Reshaping a nanobody interface with thiosulfate sulfurtransferase

A phenylalanine on a helix lay at the center of this site on a clostridial thiosulfate sulfurtransferase, amid largely nonpolar neighbors and one turn away from a glutamate. All structures and binding effects described here were computed, and none was tested by experiment.

Target sequence: MVADVNDVRAAIGKEDAAIVDSRMPERFKGLVEPIDFKKGHIPSAVNFSWKENLKENGELKDIEEIKERFSPLKGKKDIIIYCGSGIDATFNFFTLDELGIKARVYIGSFSDWITYEDNEVIVEVC

Starting nanobody sequence: QVQLQESGGGLVQPGGSLRLSCAASGDFLLISKVGWYRQAPGHQRELVAVKTFLGTTTYTESVKGRFTISRDNARKMVYLQMNSLKPEDTAVYYCNAKLFGISSGSMDEDYYWGQGTQVTVSS

Predicted complex (target, then binder):
Amino acid sequence: MVADVNDVRAAIGKEDAAIVDSRMPERFKGLVEPIDFKKGHIPSAVNFSWKENLKENGELKDIEEIKERFSPLKGKKDIIIYCGSGIDATFNFFTLDELGIKARVYIGSFSDWITYEDNEVIVEVC
Amino acid sequence: QVQLQESGGGLVQPGGSLRLSCAASGDFLLISKVGWYRQAPGHQRELVAVKTFLGTTTYTESVKGRFTISRDNARKMVYLQMNSLKPEDTAVYYCNAKLFGISSGSMDEDYYWGQGTQVTVSS
């Protein structure tokens, strides 16, 4: 259930794989980076912020709403979840597990990814 | 390494209430699924309540409406609120949790059991 940096590299650009960024959208886009020395996200990553599974009061949204949100990940053969350096990816992992969607966690996450000189980061211009 | 420890059991009169607590400690990231089981003398261990990661709850029929399972992920605690207790609720209550931990760069999924806490409802 764990992926390393090489597994992530191998998943980039593959149609039947998904790289899931669990962080807030502003970090994903490269608009805000309070922690890491590079900003942006891993190439090919899609943003599924774990906090968007929560209502404003902090409770979980209805399970059917959560199912629909993650439906684009169904059928992927390899799903790798990451975050900054914390628990956010694990939250998404357990969400997907309960929905019957198999995934792996890149524990080092974005903080590890950016320590490799050859690893590209994507910044979205809006 | 990982331990679950129940507390809050005791002696109570019929109609009374107790709140059981289960503290999880050790090297793990998150509690994904939690449950309470009970075992009366001469009986097999039976399910009381389960709560999934997304909050789906299941209760055995004999406790529906009287017992409530809850969890506090930040404190790594699981609770069972037991109201309107009956003599037939007398048992040792066990906390059970599915944990997701990291060991040498891998994440393990496994079920863990507490040592049990005695609940006695006197007639």

Residues were numbered sequentially along each chain, without an antibody scheme. In the starting model, binder L30 and S32 in CDR1, F53 in CDR2 and F100 in CDR3 surrounded the target's phenylalanine, F94. The target's glutamate, E98, formed hydrogen bonds with binder T52 and the backbone of F53 and L54. Each candidate carried replacements in the binder and was compared with the parent sequence, the best design up to that point.

The replacements T52R, F53S and I102V reduced predicted binding. No reliable pose emerged, so only the old contacts offered clues. Serine removed the ring lying against target F91, F94 and T95, while arginine, despite its complementary charge, may have been too long to reproduce threonine's hydrogen bond to target E98.

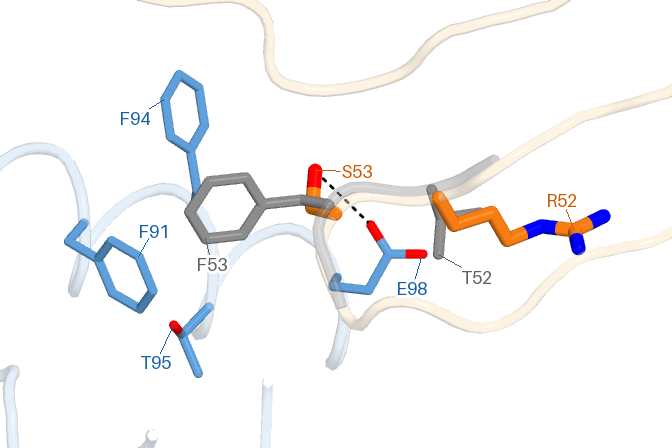
F53S and T52R beside target F91, F94, T95 and E98, with old side chains gray, new ones orange and target residues blue. Only one of the repeated predictions is pictured each time, with dashes for its possible hydrogen bonds; only those that persist from model to model count as bonds in the text.

A candidate with L29V, L54I and F100Y was inferior by the score and could not be placed with confidence. Binder L54 had fitted among target L60, I63, T95 and E98. Isoleucine branches closer to the backbone and perhaps suited that space less well.

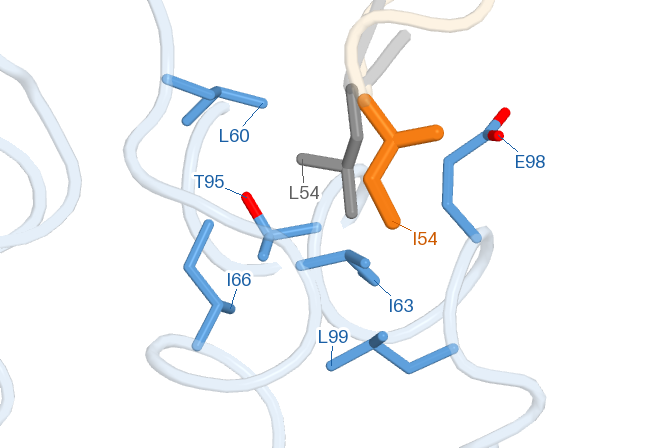
L54I among target L60, I63, T95 and E98.

With S32T, T56Q and F100Y, predicted binding was greatly improved. Threonine kept the contact with target F94, and the longer glutamine reached target I63, which its predecessor had only grazed. Tyrosine held target T90 and F94 but left F93, while binder L29 settled against target I87 and binder M107 against F94. Broader packing plausibly explained the gain, and all three replacements entered the parent sequence.

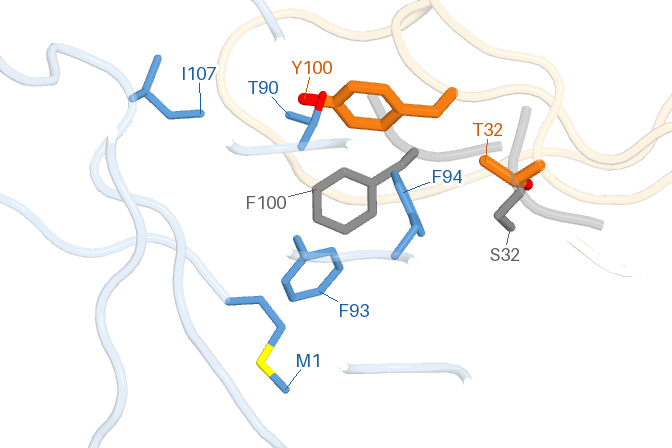
F100Y and S32T near target T90, F93 and F94.

The combination T52D, L54K and M107L was predicted to destabilize the complex severely, and its pose was unresolved. Aspartate probably brought a repelling charge to target E98, and lysine put a charge where leucine had met the nonpolar target residues I63 and L99.

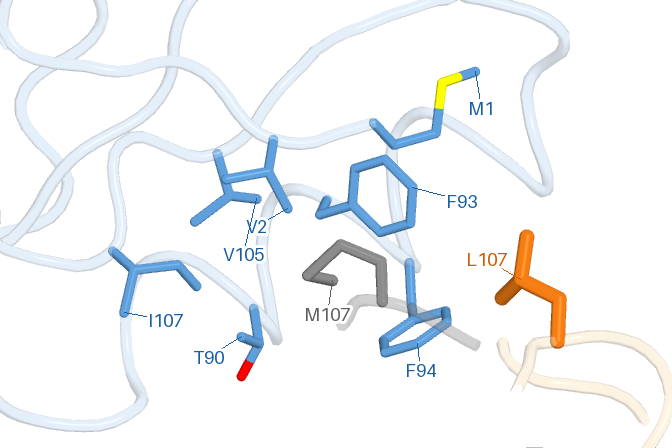
M107L laid onto the parent's pose, near target M1, F93, F94 and V105.

T32I, Q56W and E109W made the nanobody less likely to bind, by the model. The larger residues at 32 and 56 merely retained their target partners, F94 and I63. Tryptophan at 109 lost glutamate's contact with target F94, and binder M107 withdrew from target M1 and F94, suggesting that added bulk disturbed CDR3.

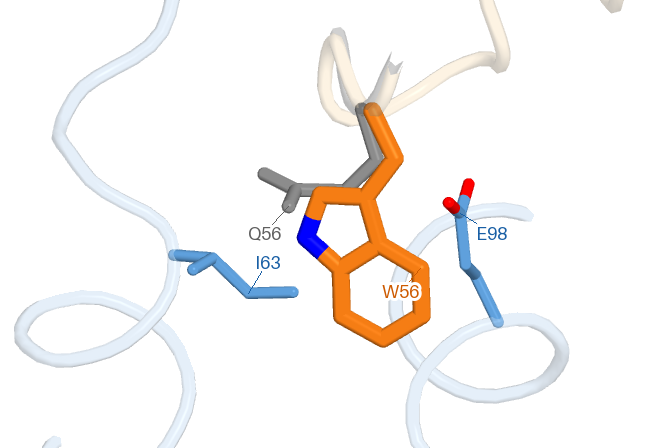
Q56W beside target I63 and E98.

For L54I, Y100R and G105D, predicted binding was sharply reduced, with no dependable model of the complex. Besides reshaping binder position 54 again, this candidate exchanged the ring against target T90 and F94 for a flexible, charged chain, probably a poor match for that surface.

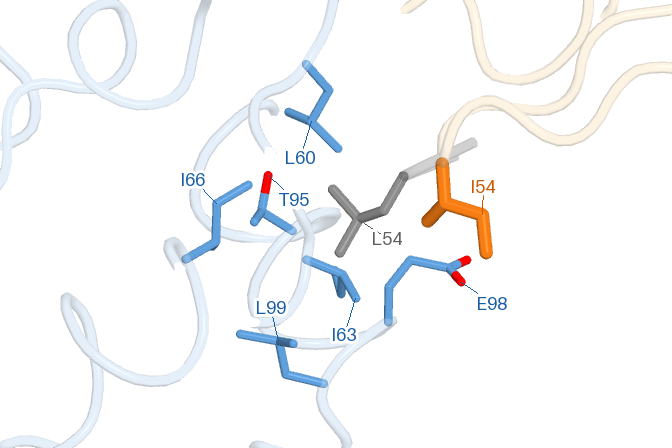
L54I near target I63, T95, E98 and L99.

The candidate carrying L29K, F53S and Y100L was far inferior by the score. Its placement was uncertain, but it lacked two rings that had met target F94, one of which also reached W50 and F91. Lysine beside the nonpolar target I87 may have added to the cost.

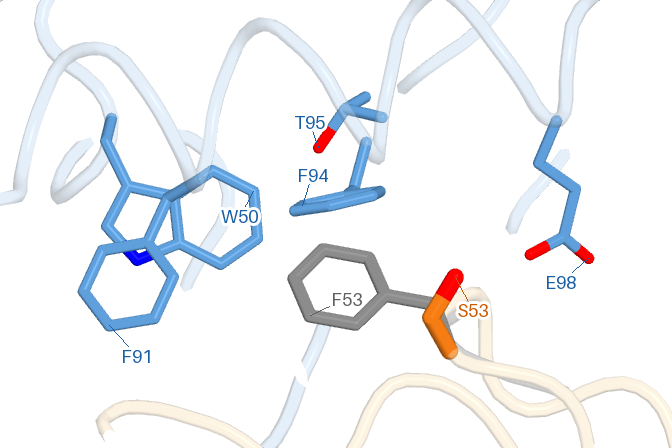
F53S laid onto the parent's pose, near target W50, F91, F94 and T95.

L29T, L99V and I102F together improved predicted binding and were carried forward. Threonine preserved the contact with target I87, while binder positions 99 and 102 had no steady partner before or after. The contacts did not explain the gain.

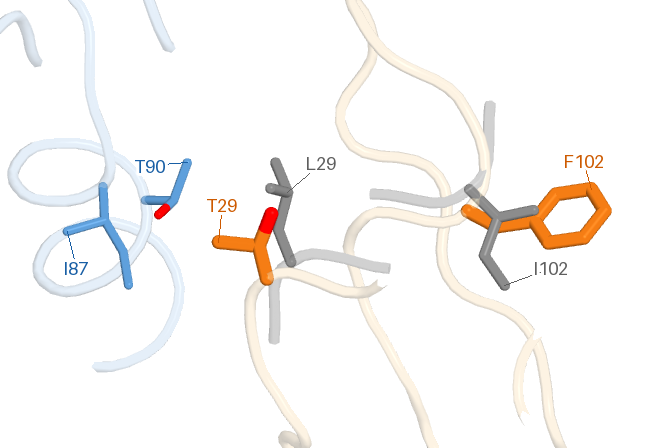
L29T and I102F with target I87 and T90.

Introducing T29L, V34L and S106T was predicted to destabilize the complex. The restored leucine only brushed target I87, binder residue 34 still had no steady contact, and residue 106 stayed peripheral. Looser contact at 29 or crowding within the nanobody might have been responsible.

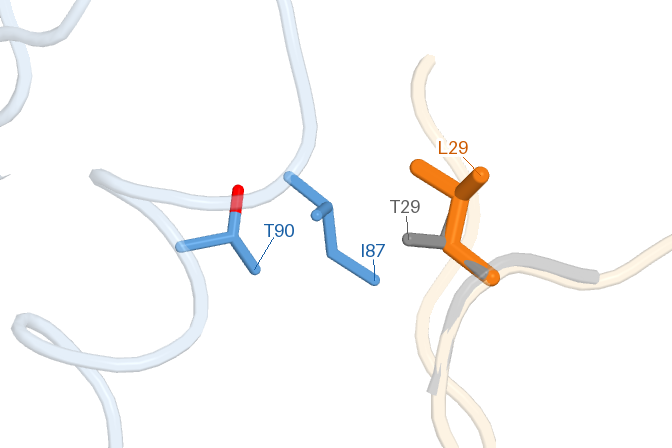
T29L beside target I87 and T90.

With T29L, L30S and Y100F, the model made binding much less likely. Binder L30 had spanned target I87, T90, F91 and F94, whereas serine scarcely reached F94, probably the main loss. The ring at binder position 100 also traded target T90 for F93, and binder M107 lost target F94.

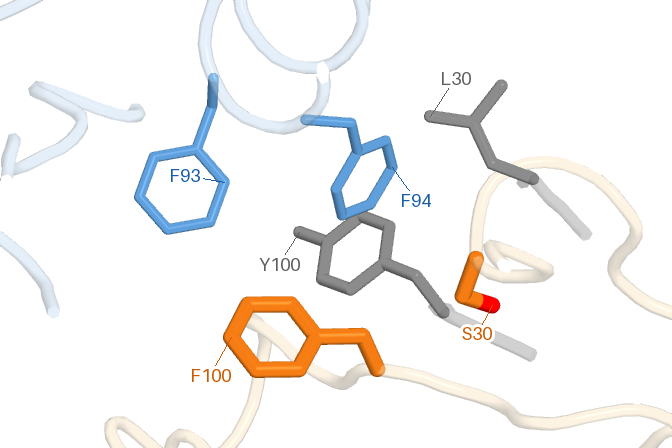
L30S and Y100F near target F93 and F94, with the old binder laid onto the new pose.

T29N, F53D and Y100L greatly reduced predicted binding and left no trustworthy pose. Two aromatic partners of target F94 were again removed, and aspartate would have placed a negative charge among target phenylalanines and near E98.

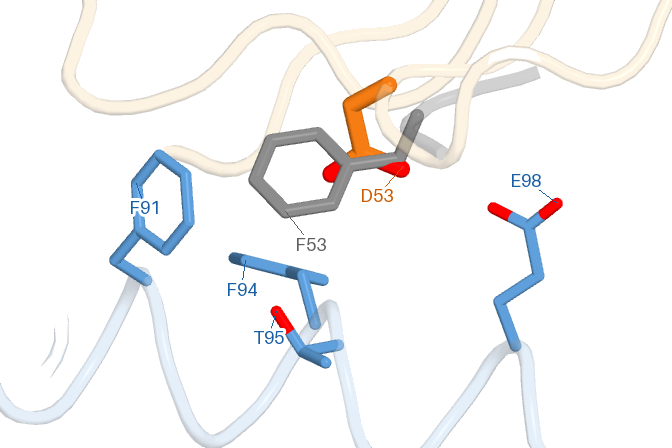
F53D laid onto the parent's pose, near target F91, F94 and E98.

A candidate combining V34M, F53Y and G101T was superior by the score and became the parent sequence. Tyrosine rested on target L60, giving up F91, F94, T95 and the backbone hydrogen bond to E98. Meanwhile binder T29 reached target F91, binder Q56 hydrogen-bonded to target E98, and binder F102 met target G86, although binder L30 left target T90. Neither of the other new residues made steady contact, so the benefit may have come from an overall resettling of the loops.

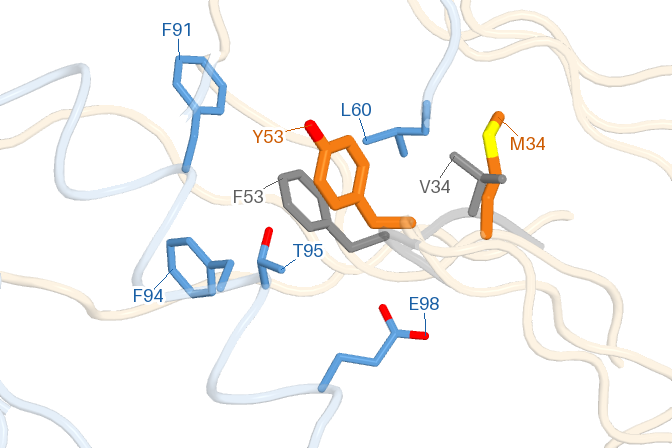
F53Y and V34M with target L60, F91, F94 and E98.

The replacements T29S, F102I and S103L were predicted to destabilize the complex strongly. Serine, one methyl group short of threonine, lost target F91. Isoleucine kept target I87, T90 and I107 but missed G86, and binder Y100 and M107 both left target T90. Binder Y53 also shifted from target L60 to F91, suggesting that the changes spread across the interface.

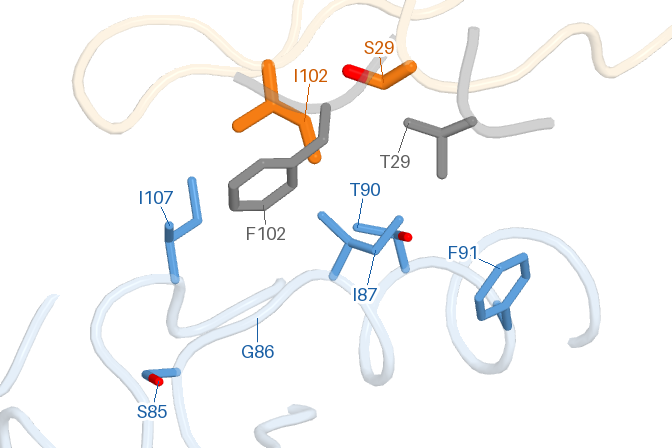
F102I and T29S near target G86, I87, T90, F91 and I107.

T52K, Y53P and F102A gave a candidate far inferior by the score, with no convincing placement. Alanine was too small to replace a ring covering target G86, I87, T90 and I107. Lysine removed a hydroxyl partner of target E98, and proline may have distorted CDR2.

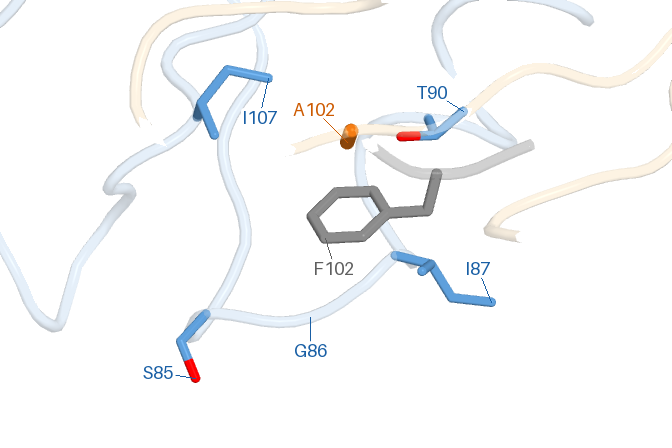
F102A near target G86, I87, T90 and I107.

After T29H, L30M and T32I, predicted binding was much reduced. Histidine gained hydrogen bonds to target T90 and the backbone of I87, and the other two replacements kept their partners. However, binder F102 lost target G86 and T90, so histidine may have competed with it for the same patch. Extra hydrogen bonds did not guarantee a better prediction.

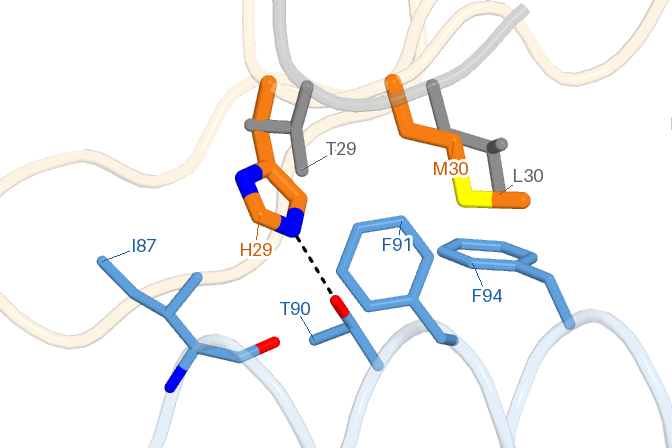
T29H and L30M beside target I87, T90, F91 and F94.

The nanobody bearing L54W, S104L and E109A was far less likely to bind, by the model, and its orientation was unclear. Tryptophan probably overfilled leucine's space among target L60, I63 and L99, while alanine shortened a side chain that had touched target F94.

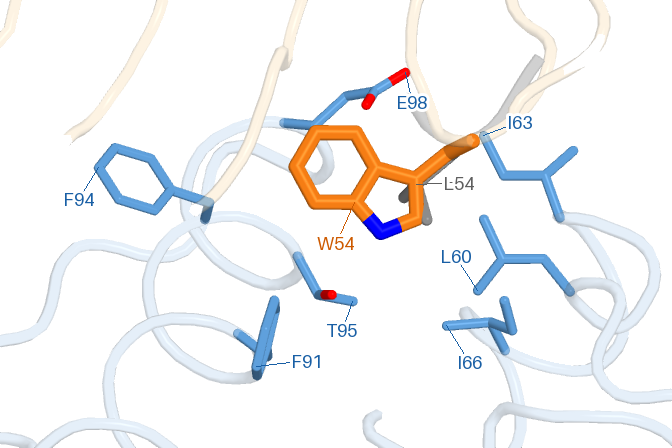
L54W laid onto the parent's pose, among target L60, I63, I66 and T95.

Y100D, F102L and S103T sharply reduced predicted binding. Aspartate kept target F94 but lost T90, and leucine lay against target V105 and I107, away from G86, I87 and T90. Binder T29 and M107 also lost contacts, consistent with the two CDR3 rings having supported the surrounding packing.

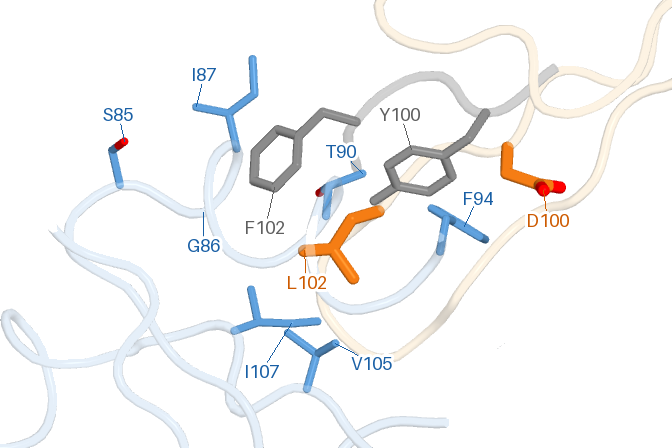
F102L and Y100D near target G86, T90, F94, V105 and I107.

The set T29L, Y53F and G105R was predicted to destabilize the complex greatly. Phenylalanine recovered target F91, F94 and the backbone hydrogen bond to E98. Yet binder positions 29 and 30 lost target F91, binder Q56 lost its hydrogen bond to target E98, and binder F102 left target G86. The earlier resettling appeared largely undone, though no single replacement could be blamed.

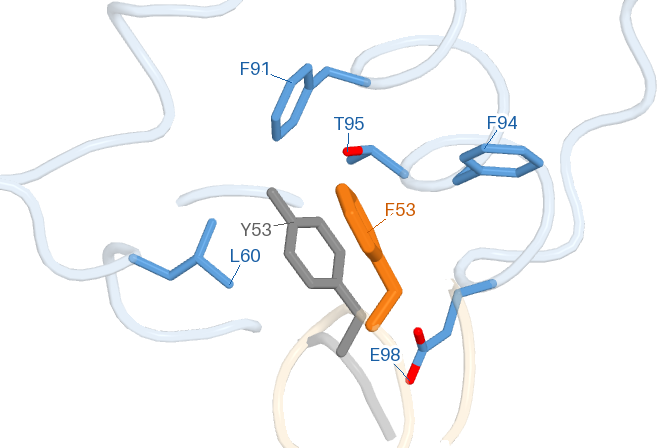
Y53F among target L60, F91, F94 and E98.

The best design overall was the candidate that introduced V34M, F53Y and G101T, having inherited L29T, S32T, T56Q, L99V, F100Y and I102F. Its predicted binding was greatly improved over the start, and its modeled interface was moderately confident.

Final nanobody sequence: QVQLQESGGGLVQPGGSLRLSCAASGDFTLITKMGWYRQAPGHQRELVAVKTYLGQTTYTESVKGRFTISRDNARKMVYLQMNSLKPEDTAVYYCNAKVYTFSSGSMDEDYYWGQGTQVTVSS

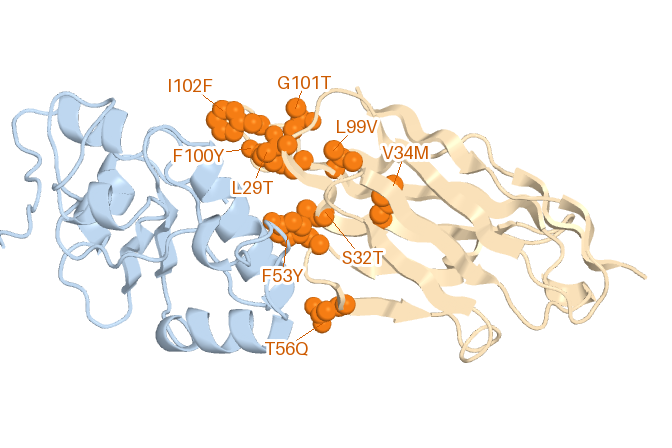
The final complex, with the target pale blue, the binder pale orange and side chains that differ from the start as orange spheres.

The predictions favored a binder that covered the target's nonpolar surface while supplying neutral hydrogen-bond donors to its glutamate. Binder L30, T32, Y100 and M107 enclosed target F94, and a compact threonine at 29 met target F91. Binder T52, Q56 and the L54 backbone engaged target E98, with the leucine side chain fitted among target L60, I63 and L99. Aromatic residues were favored at binder positions 53, 100 and 102, ultimately two tyrosines and a phenylalanine. Because replacements always came in groups, these preferences remained inferences. Within that limit, the predictions argued against removing those rings, shrinking binder L30, changing the shape of L54, or placing charges at binder positions 52, 53, 54 and 100.